This site on a DUF3861 family protein from Alphaproteobacteria sets hydrophobic side chains among lysines, arginines and histidines. A binder has to cover nonpolar surface without stripping water from charged groups and leaving them unpartnered.

The target sequence is: MPYRYRIAVEEIGAEAVAKEPLVFEVTNHDDLLHILKLVQEKRVVPAEEAVELTVGLKLFAEVLLRHRAKPPFADFFPHVKEFMQQLKRYQP

The starting design, a 73-residue minibinder, is: GLSKEKRDAFYDAAEKIAEESGNGAFQYLLALLKDEEDPREALEYIKAFYFDDDDPEFQKHYAELQKVLESLQ

Predicted structure:
């Protein structure tokens, strides 16, 4: 079964109280926590940045998969595929 | 390329392999990709987007898909 996640984006700082957070639910084929651990073990980026990289990449890639056949995604999709392969094989 | 009949046969076999695997990520990726005109492209995408592709169970089922595709060529 695919994984479902609730994502919340809340601005922080002096003006944050006045703004509504962006909250949405997504479906992803991967266990994001497991993928995060794999990315952190690679040390391709610092551990905190691995969170940004993993969440951003997996959300972006899932959308690209669904729309891979049409512009503007079609021309970019091979590059995402290549990046995924390079990231998976990265060794410190 | 494969004929429509062989392409359909490939995706039918692939769905059975994925279902029998019990691997939810594999099943989900295949569901997104079974509209590909070229099954070779679908296989490449499955491997690229299945992030933990060192998983032995994934490697086993991926190899089964490759054999099915080869048998249809």
């Amino acid at each position: 079964m695919p994984y479902r996640y609730r994502i919340a984006v809340e601005e922080i700082g002096a003006e944050a109280v006045a703004k509504e957070p962006l909250v949405f639910e997504v479906t992803n084929h991967d266990d994001l926590l497991h993928i995060l651990k794999l990315v952190q073990e690679k040390r391709v980026v610092p551990a905190e940045e691995a969170v940004e990289l993993t969440v951003g990449l997996k959300l972006f890639a899932e959308v690209l998969l669904r729309h891979r056949a049409k512009p503007p995604f079609a021309d970019f999709f091979p590059h995402v595929k290549e990046f995924m392969q390079q990231l998976k094989r990265y060794q410190p | 390329g494969l004929s429509k009949e062989k392409r359909d046969a490939f995706y039918d076999a692939a769905e059975k392999i994925a279902e029998e695997s019990g691997n939810g990520a594999f099943q989900y990726l295949l569901a997104l990709l079974k509209d590909e005109e070229d099954p070779r492209e679908a296989l490449e995408y499955i491997k690229a987007f299945y992030f933990d592709d060192d998983d032995p169970e994934f490697q086993k089922h991926y190899a089964e898909l490759q054999k099915v595709l080869e048998s249809l060529q």

All structures and outcomes here are computed, and none is measured. Each candidate mutates the baseline, the best design so far, and is compared with it. Mutated positions always belong to the binder.

## Candidate 1: position 45

The first mutation is Y to D at position 45, in helix 3, where tyrosine rests against target R68, F77 and K81. Our model suggests that it has little effect on recognition, so the baseline stays. Aspartate loses R68 but keeps F77 and forms a salt bridge with K81, which may offset the lost ring.

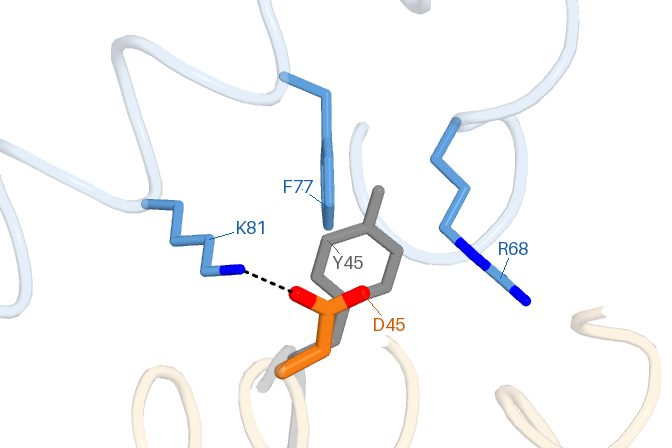
Y to D at position 45 beside target R68, F77 and K81, with the old side chain gray, the new one orange and target residues blue. These views use one predicted model apiece and draw its polar contacts as dashes; the description keeps to bonds found in a majority of the models.

## Candidate 2: positions 23 and 46

N to D at position 23, in a loop, accompanies I to M at position 46, in helix 3. Neither original residue touches the target steadily. This variant shows a predicted gain in affinity and becomes the baseline.

The new residues also lack steady contacts, but helix 2 settles differently. Binder A25 trades target H29 for Y3, and binder Y28 gains packing with target N28 and a hydrogen bond to R66. Binder L32 and L33 loosen from target L65 and R68, respectively. The effect seems indirect, and neither mutation can be credited alone.

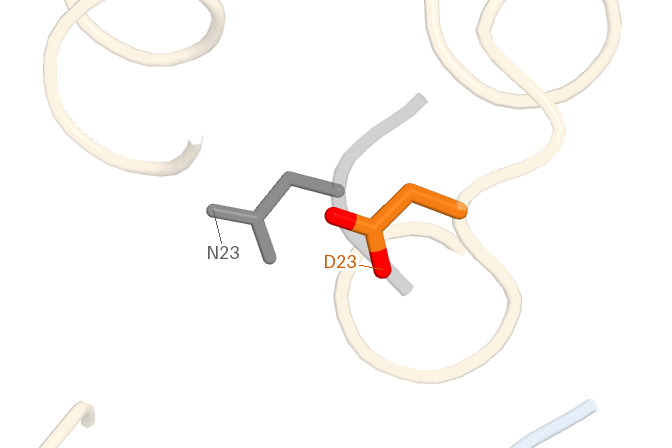
N to D at position 23, with no target residue close enough to draw.

## Candidate 3: position 49

F to G at position 49 removes a helix 3 ring surrounded by target A61, L65, F77, V80, K81 and M84. Owing to this mutation, the modelled complex weakens greatly, and F49 stays. Glycine preserves the backbone hydrogen bonds to target H29 and K58, but the packing vanishes and neighbouring contacts suffer. An emptied hydrophobic pocket is the likely cost.

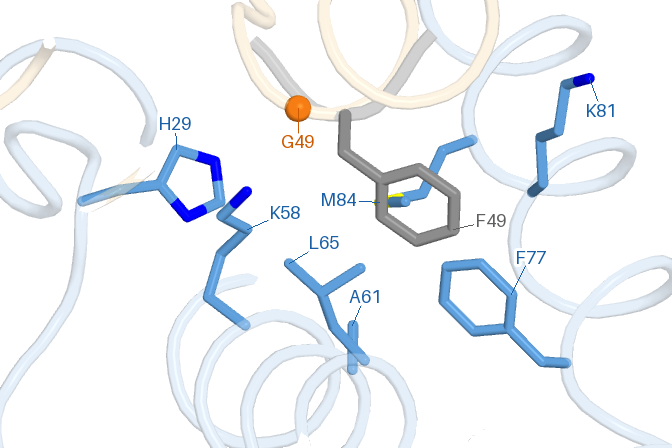
F to G at position 49 among target H29, K58, A61, L65, F77, K81 and M84.

## Candidate 4: positions 33 and 50

L to W at position 33, in helix 2, joins Y to I at position 50, in a loop. The leucine only grazes target L65 and R68, while the tyrosine's backbone hydrogen-bonds to target K88. When both enter the baseline, predicted binding is weakened, so neither is kept.

Tryptophan leans on L65 and R68, and isoleucine retains the backbone bond. Target R68 gains a salt bridge with binder E37 but loses its hydrogen bond to binder L32. The bulky ring may displace helix 2, though either mutation could be responsible.

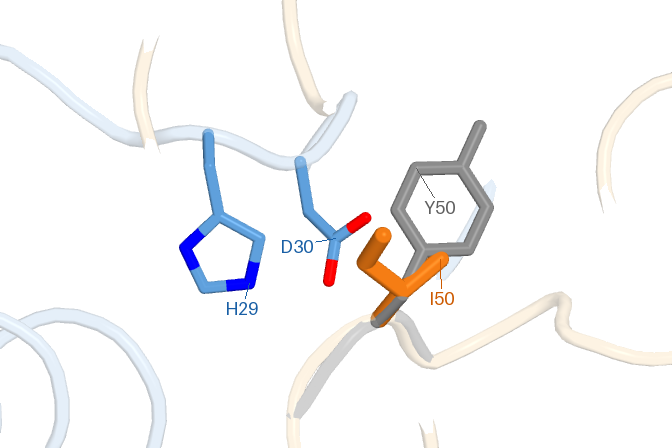
Y to I at position 50 near target H29 and D30.

## Candidate 5: positions 47 and 49

K to P at position 47 and F to V at position 49 both alter helix 3. The lysine's backbone bonds to target K88, and the phenylalanine fills its pocket. Where these mutations are made, predicted affinity slips, and the baseline stands. Proline keeps the bond, while valine reaches target H29, F77 and M84 but misses A61, L65, V80 and K81. Valine is probably too small, and proline may also strain the helix.

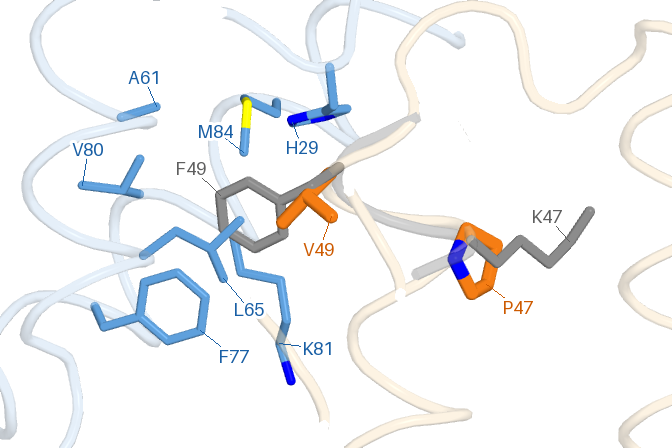
F to V at position 49 and K to P at position 47, with target H29, L65, F77 and M84 among the residues drawn.

## Candidate 6: positions 24 and 49

G to N at position 24, where helix 2 brushes target M1 and P2, comes with F to Q at position 49, in the pocket. In a word, the prediction is worse, and by a wide margin. Both are dropped. No reliable binding arrangement emerges, plausibly because a polar amide suits the pocket poorly, though asparagine may contribute.

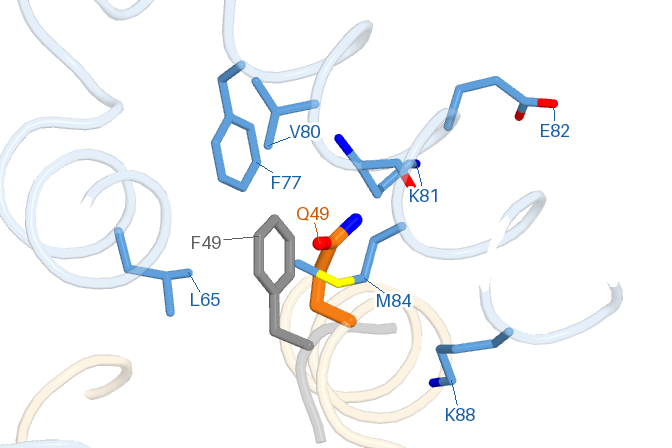
F to Q at position 49, laid onto the earlier design's pose, near target L65, F77, V80 and M84.

## Candidate 7: positions 36 and 51

E to L at position 36 and F to E at position 51 both change loops. Binder E36 forms a salt bridge with target R68, while binder F51 nestles among target I35, L38, V39, K42, M84, L87 and K88. Our model suggests that the pair severely hinders recognition, so the baseline stays. The variant cannot be placed with confidence. Burying a charge and removing a salt bridge could both be costly.

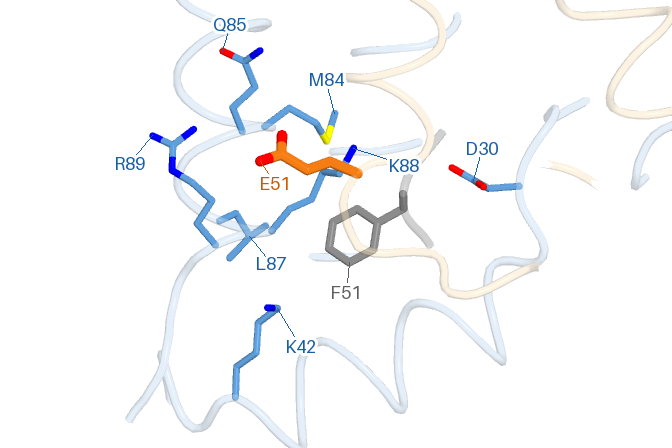
F to E at position 51, laid onto the earlier design's pose, near target K42, M84, L87 and K88.

## Candidate 8: positions 32 and 51

L to R at position 32, whose helix 2 backbone bonds to target R68, accompanies F to L at position 51, in its largely nonpolar cleft. The computed result is a loss in affinity, and neither is retained. Leucine reaches only target I35, M84 and K88. Arginine keeps the backbone bond but lies against the similarly charged target R66. Underfilling and repulsion are both plausible causes.

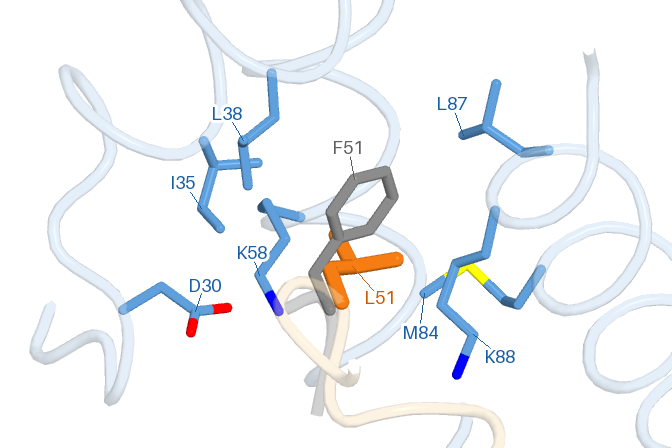
F to L at position 51 near target I35, L38, M84, L87 and K88.

## Candidate 9: positions 44 and 52

E to Y at position 44 replaces a helix 3 salt-bridge partner of target K81. D to W at position 52 replaces a loop residue that hydrogen-bonds to target H34 and touches L38. Owing to the pair, the predicted complex weakens sharply, and both are discarded. There is no trustworthy structure to inspect, but lost polar pairing or added bulk could explain it.

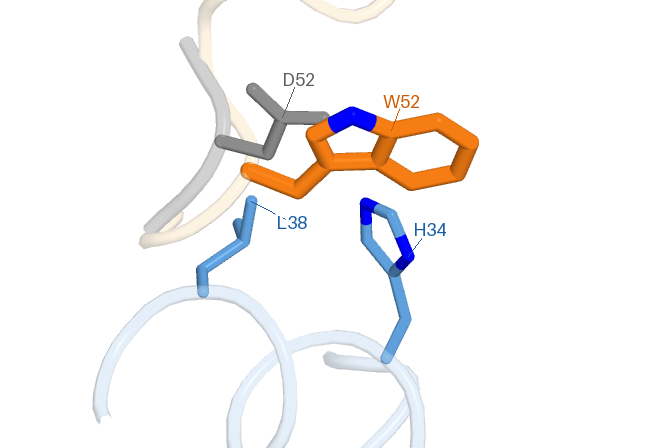
D to W at position 52 beside target H34 and L38.

## Candidate 10: position 29

L to N at position 29 alters a helix 2 residue lying against target H29. When it is introduced, modelled binding is weakened, so leucine stays. Asparagine still touches H29, but binder Y28 switches its hydrogen bond from target R66 to E62, and binder F51 loses target M84. A nonpolar side chain probably covers the histidine ring better.

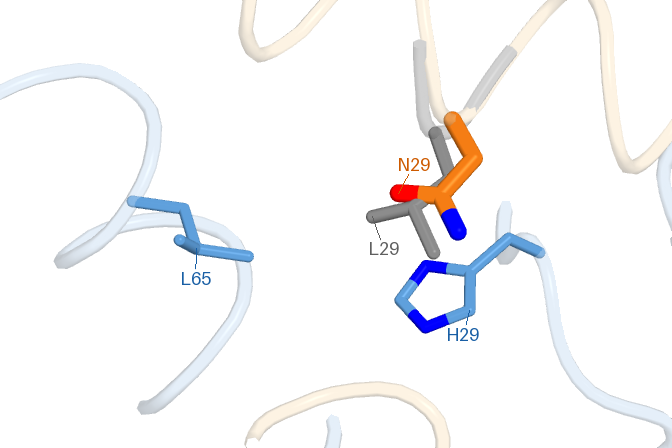
L to N at position 29 beside target H29 and L65.

## Candidate 11: positions 29 and 32

L to M at position 29, against target H29, joins L to I at position 32, backbone-bonded to target R68. Where these are made, expected affinity is roughly preserved, and the baseline is unchanged. Both contacts persist, and isoleucine adds packing against target L65 and R66. Conserved hydrophobic character may explain the tolerance, and extra contacts need not bring a gain.

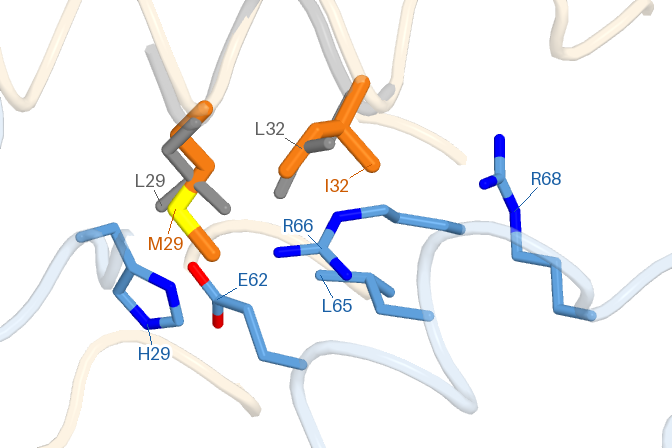
L to I at position 32 and L to M at position 29 near target H29, E62, L65, R66 and R68.

## Candidate 12: positions 24 and 51

G to V at position 24, skimming target M1 and P2, comes with F to R at position 51, in the cleft. Summed up briefly, the prediction is much worse, and neither is kept. The model finds no dependable placement. Arginine's charge likely suits the cleft poorly, although valine could also crowd the target's N terminus.

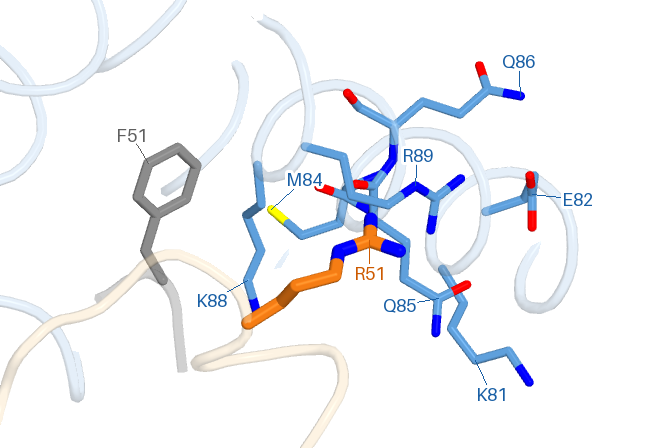
F to R at position 51, laid onto the earlier design's pose, near target M84, Q85, K88 and R89.

## Candidate 13: position 47

K to I at position 47 changes a residue that hydrogen-bonds to target K88. Our model suggests that recognition is essentially unaffected, so lysine stays. Isoleucine makes the same bond, and because it comes from the backbone, the side-chain swap probably matters little.

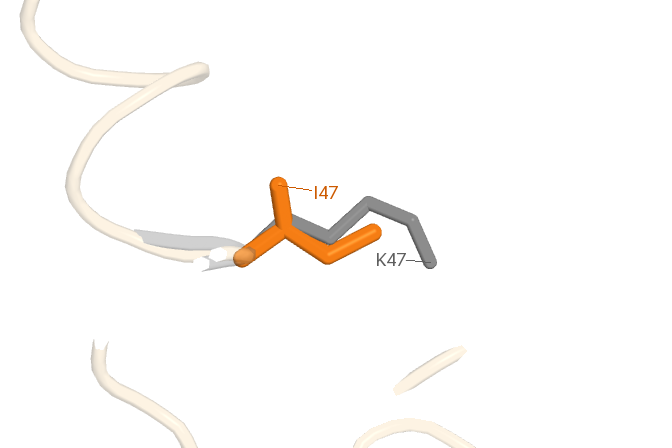
K to I at position 47, with no target residue close enough to draw.

## Candidate 14: position 45

Y to W at position 45 enlarges the ring touching target R68, F77 and K81. This variant shows a predicted loss in affinity and is set aside. Tryptophan keeps F77 and K81 but loses R68, and binder D52 stops packing against target H34. Aspartate also gives up R68, but tryptophan offers no compensating salt bridge, which may explain the difference.

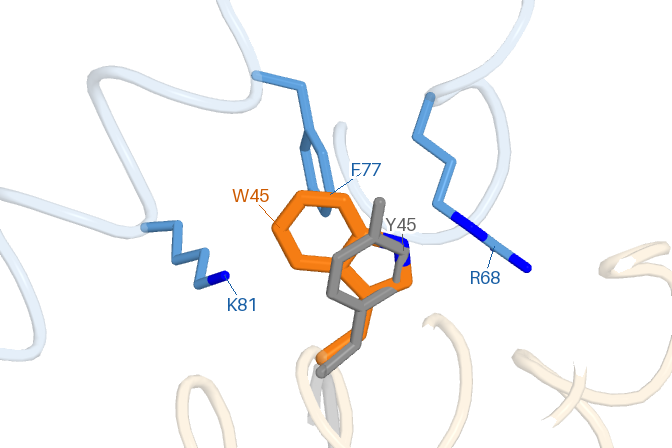
Y to W at position 45 beside target R68, F77 and K81.

## Candidate 15: position 25

A to G at position 25 removes a helix 2 methyl group from a residue touching target Y3. Owing to this mutation, the modelled complex strengthens, giving a new baseline. Glycine only brushes target M1, P2, Y3 and H29. Binder L32 regains target L65, while binder Y28 loses target N28. The smaller residue may let the helix seat better, though the contacts do not settle this.

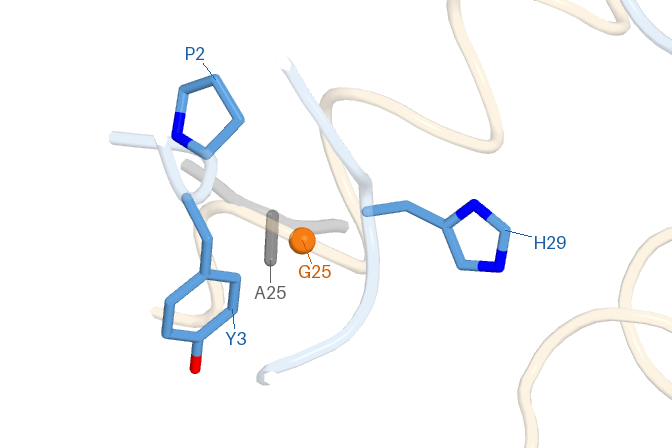
A to G at position 25 near target P2, Y3 and H29.

## Candidate 16: positions 45 and 47

Y to D at position 45, against target R68, F77 and K81, now accompanies K to Y at position 47, backbone-bonded to target K88. When both enter the baseline, predicted binding is improved, and both are kept. Aspartate again touches F77 and pairs with K81, while tyrosine retains the backbone bond. Aspartate alone is about neutral in the starting design, so the gain could reflect tyrosine, the combination or the changed baseline.

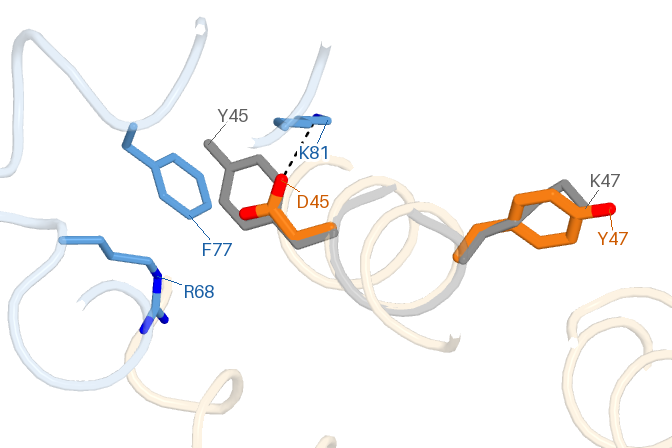
Y to D at position 45 and K to Y at position 47, with target R68, F77 and K81.

## What the predictions favor

Candidate 16 is the best design, predicted to bind far better than the start, with a confidently modelled interface. It carries D23, G25, D45, M46 and Y47.

Its sequence is: GLSKEKRDAFYDAAEKIAEESGDGGFQYLLALLKDEEDPREALEDMYAFYFDDDDPEFQKHYAELQKVLESLQ

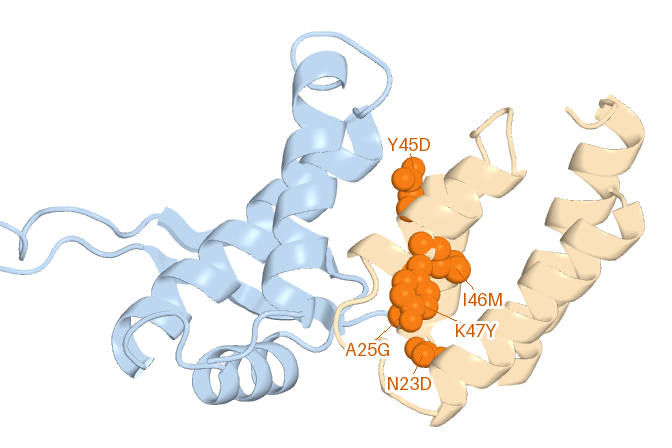
The final complex, with the target pale blue, the binder pale orange and side chains that differ from the start as orange spheres.

The predictions favor large hydrophobic anchors: binder F49 in the pocket around target L65, F77 and V80, and binder F51 among target I35, L38, V39 and L87. Every candidate that shrinks either or makes it polar fares worse, although only position 49 is tested alone.

Around these anchors, the favored design meets the target's basic rim with acids. Binder D35 and E36 pair with target R68, binder E44 and D45 with target K81, and binder D53 with target K88, while binder D52 hydrogen-bonds to target H34. Along helix 2, the predictions favor glycine at position 25 and nonpolar residues at 29 and probably 32. Position 47 binds through its backbone and accepts lysine, isoleucine or tyrosine.

The predictions argue against asparagine at 29 and tryptophan at 45. Less certainly, because the mutations come in pairs, they also discourage positive charge beside target R66 and bulky aromatics in place of the acids at 44 and 52.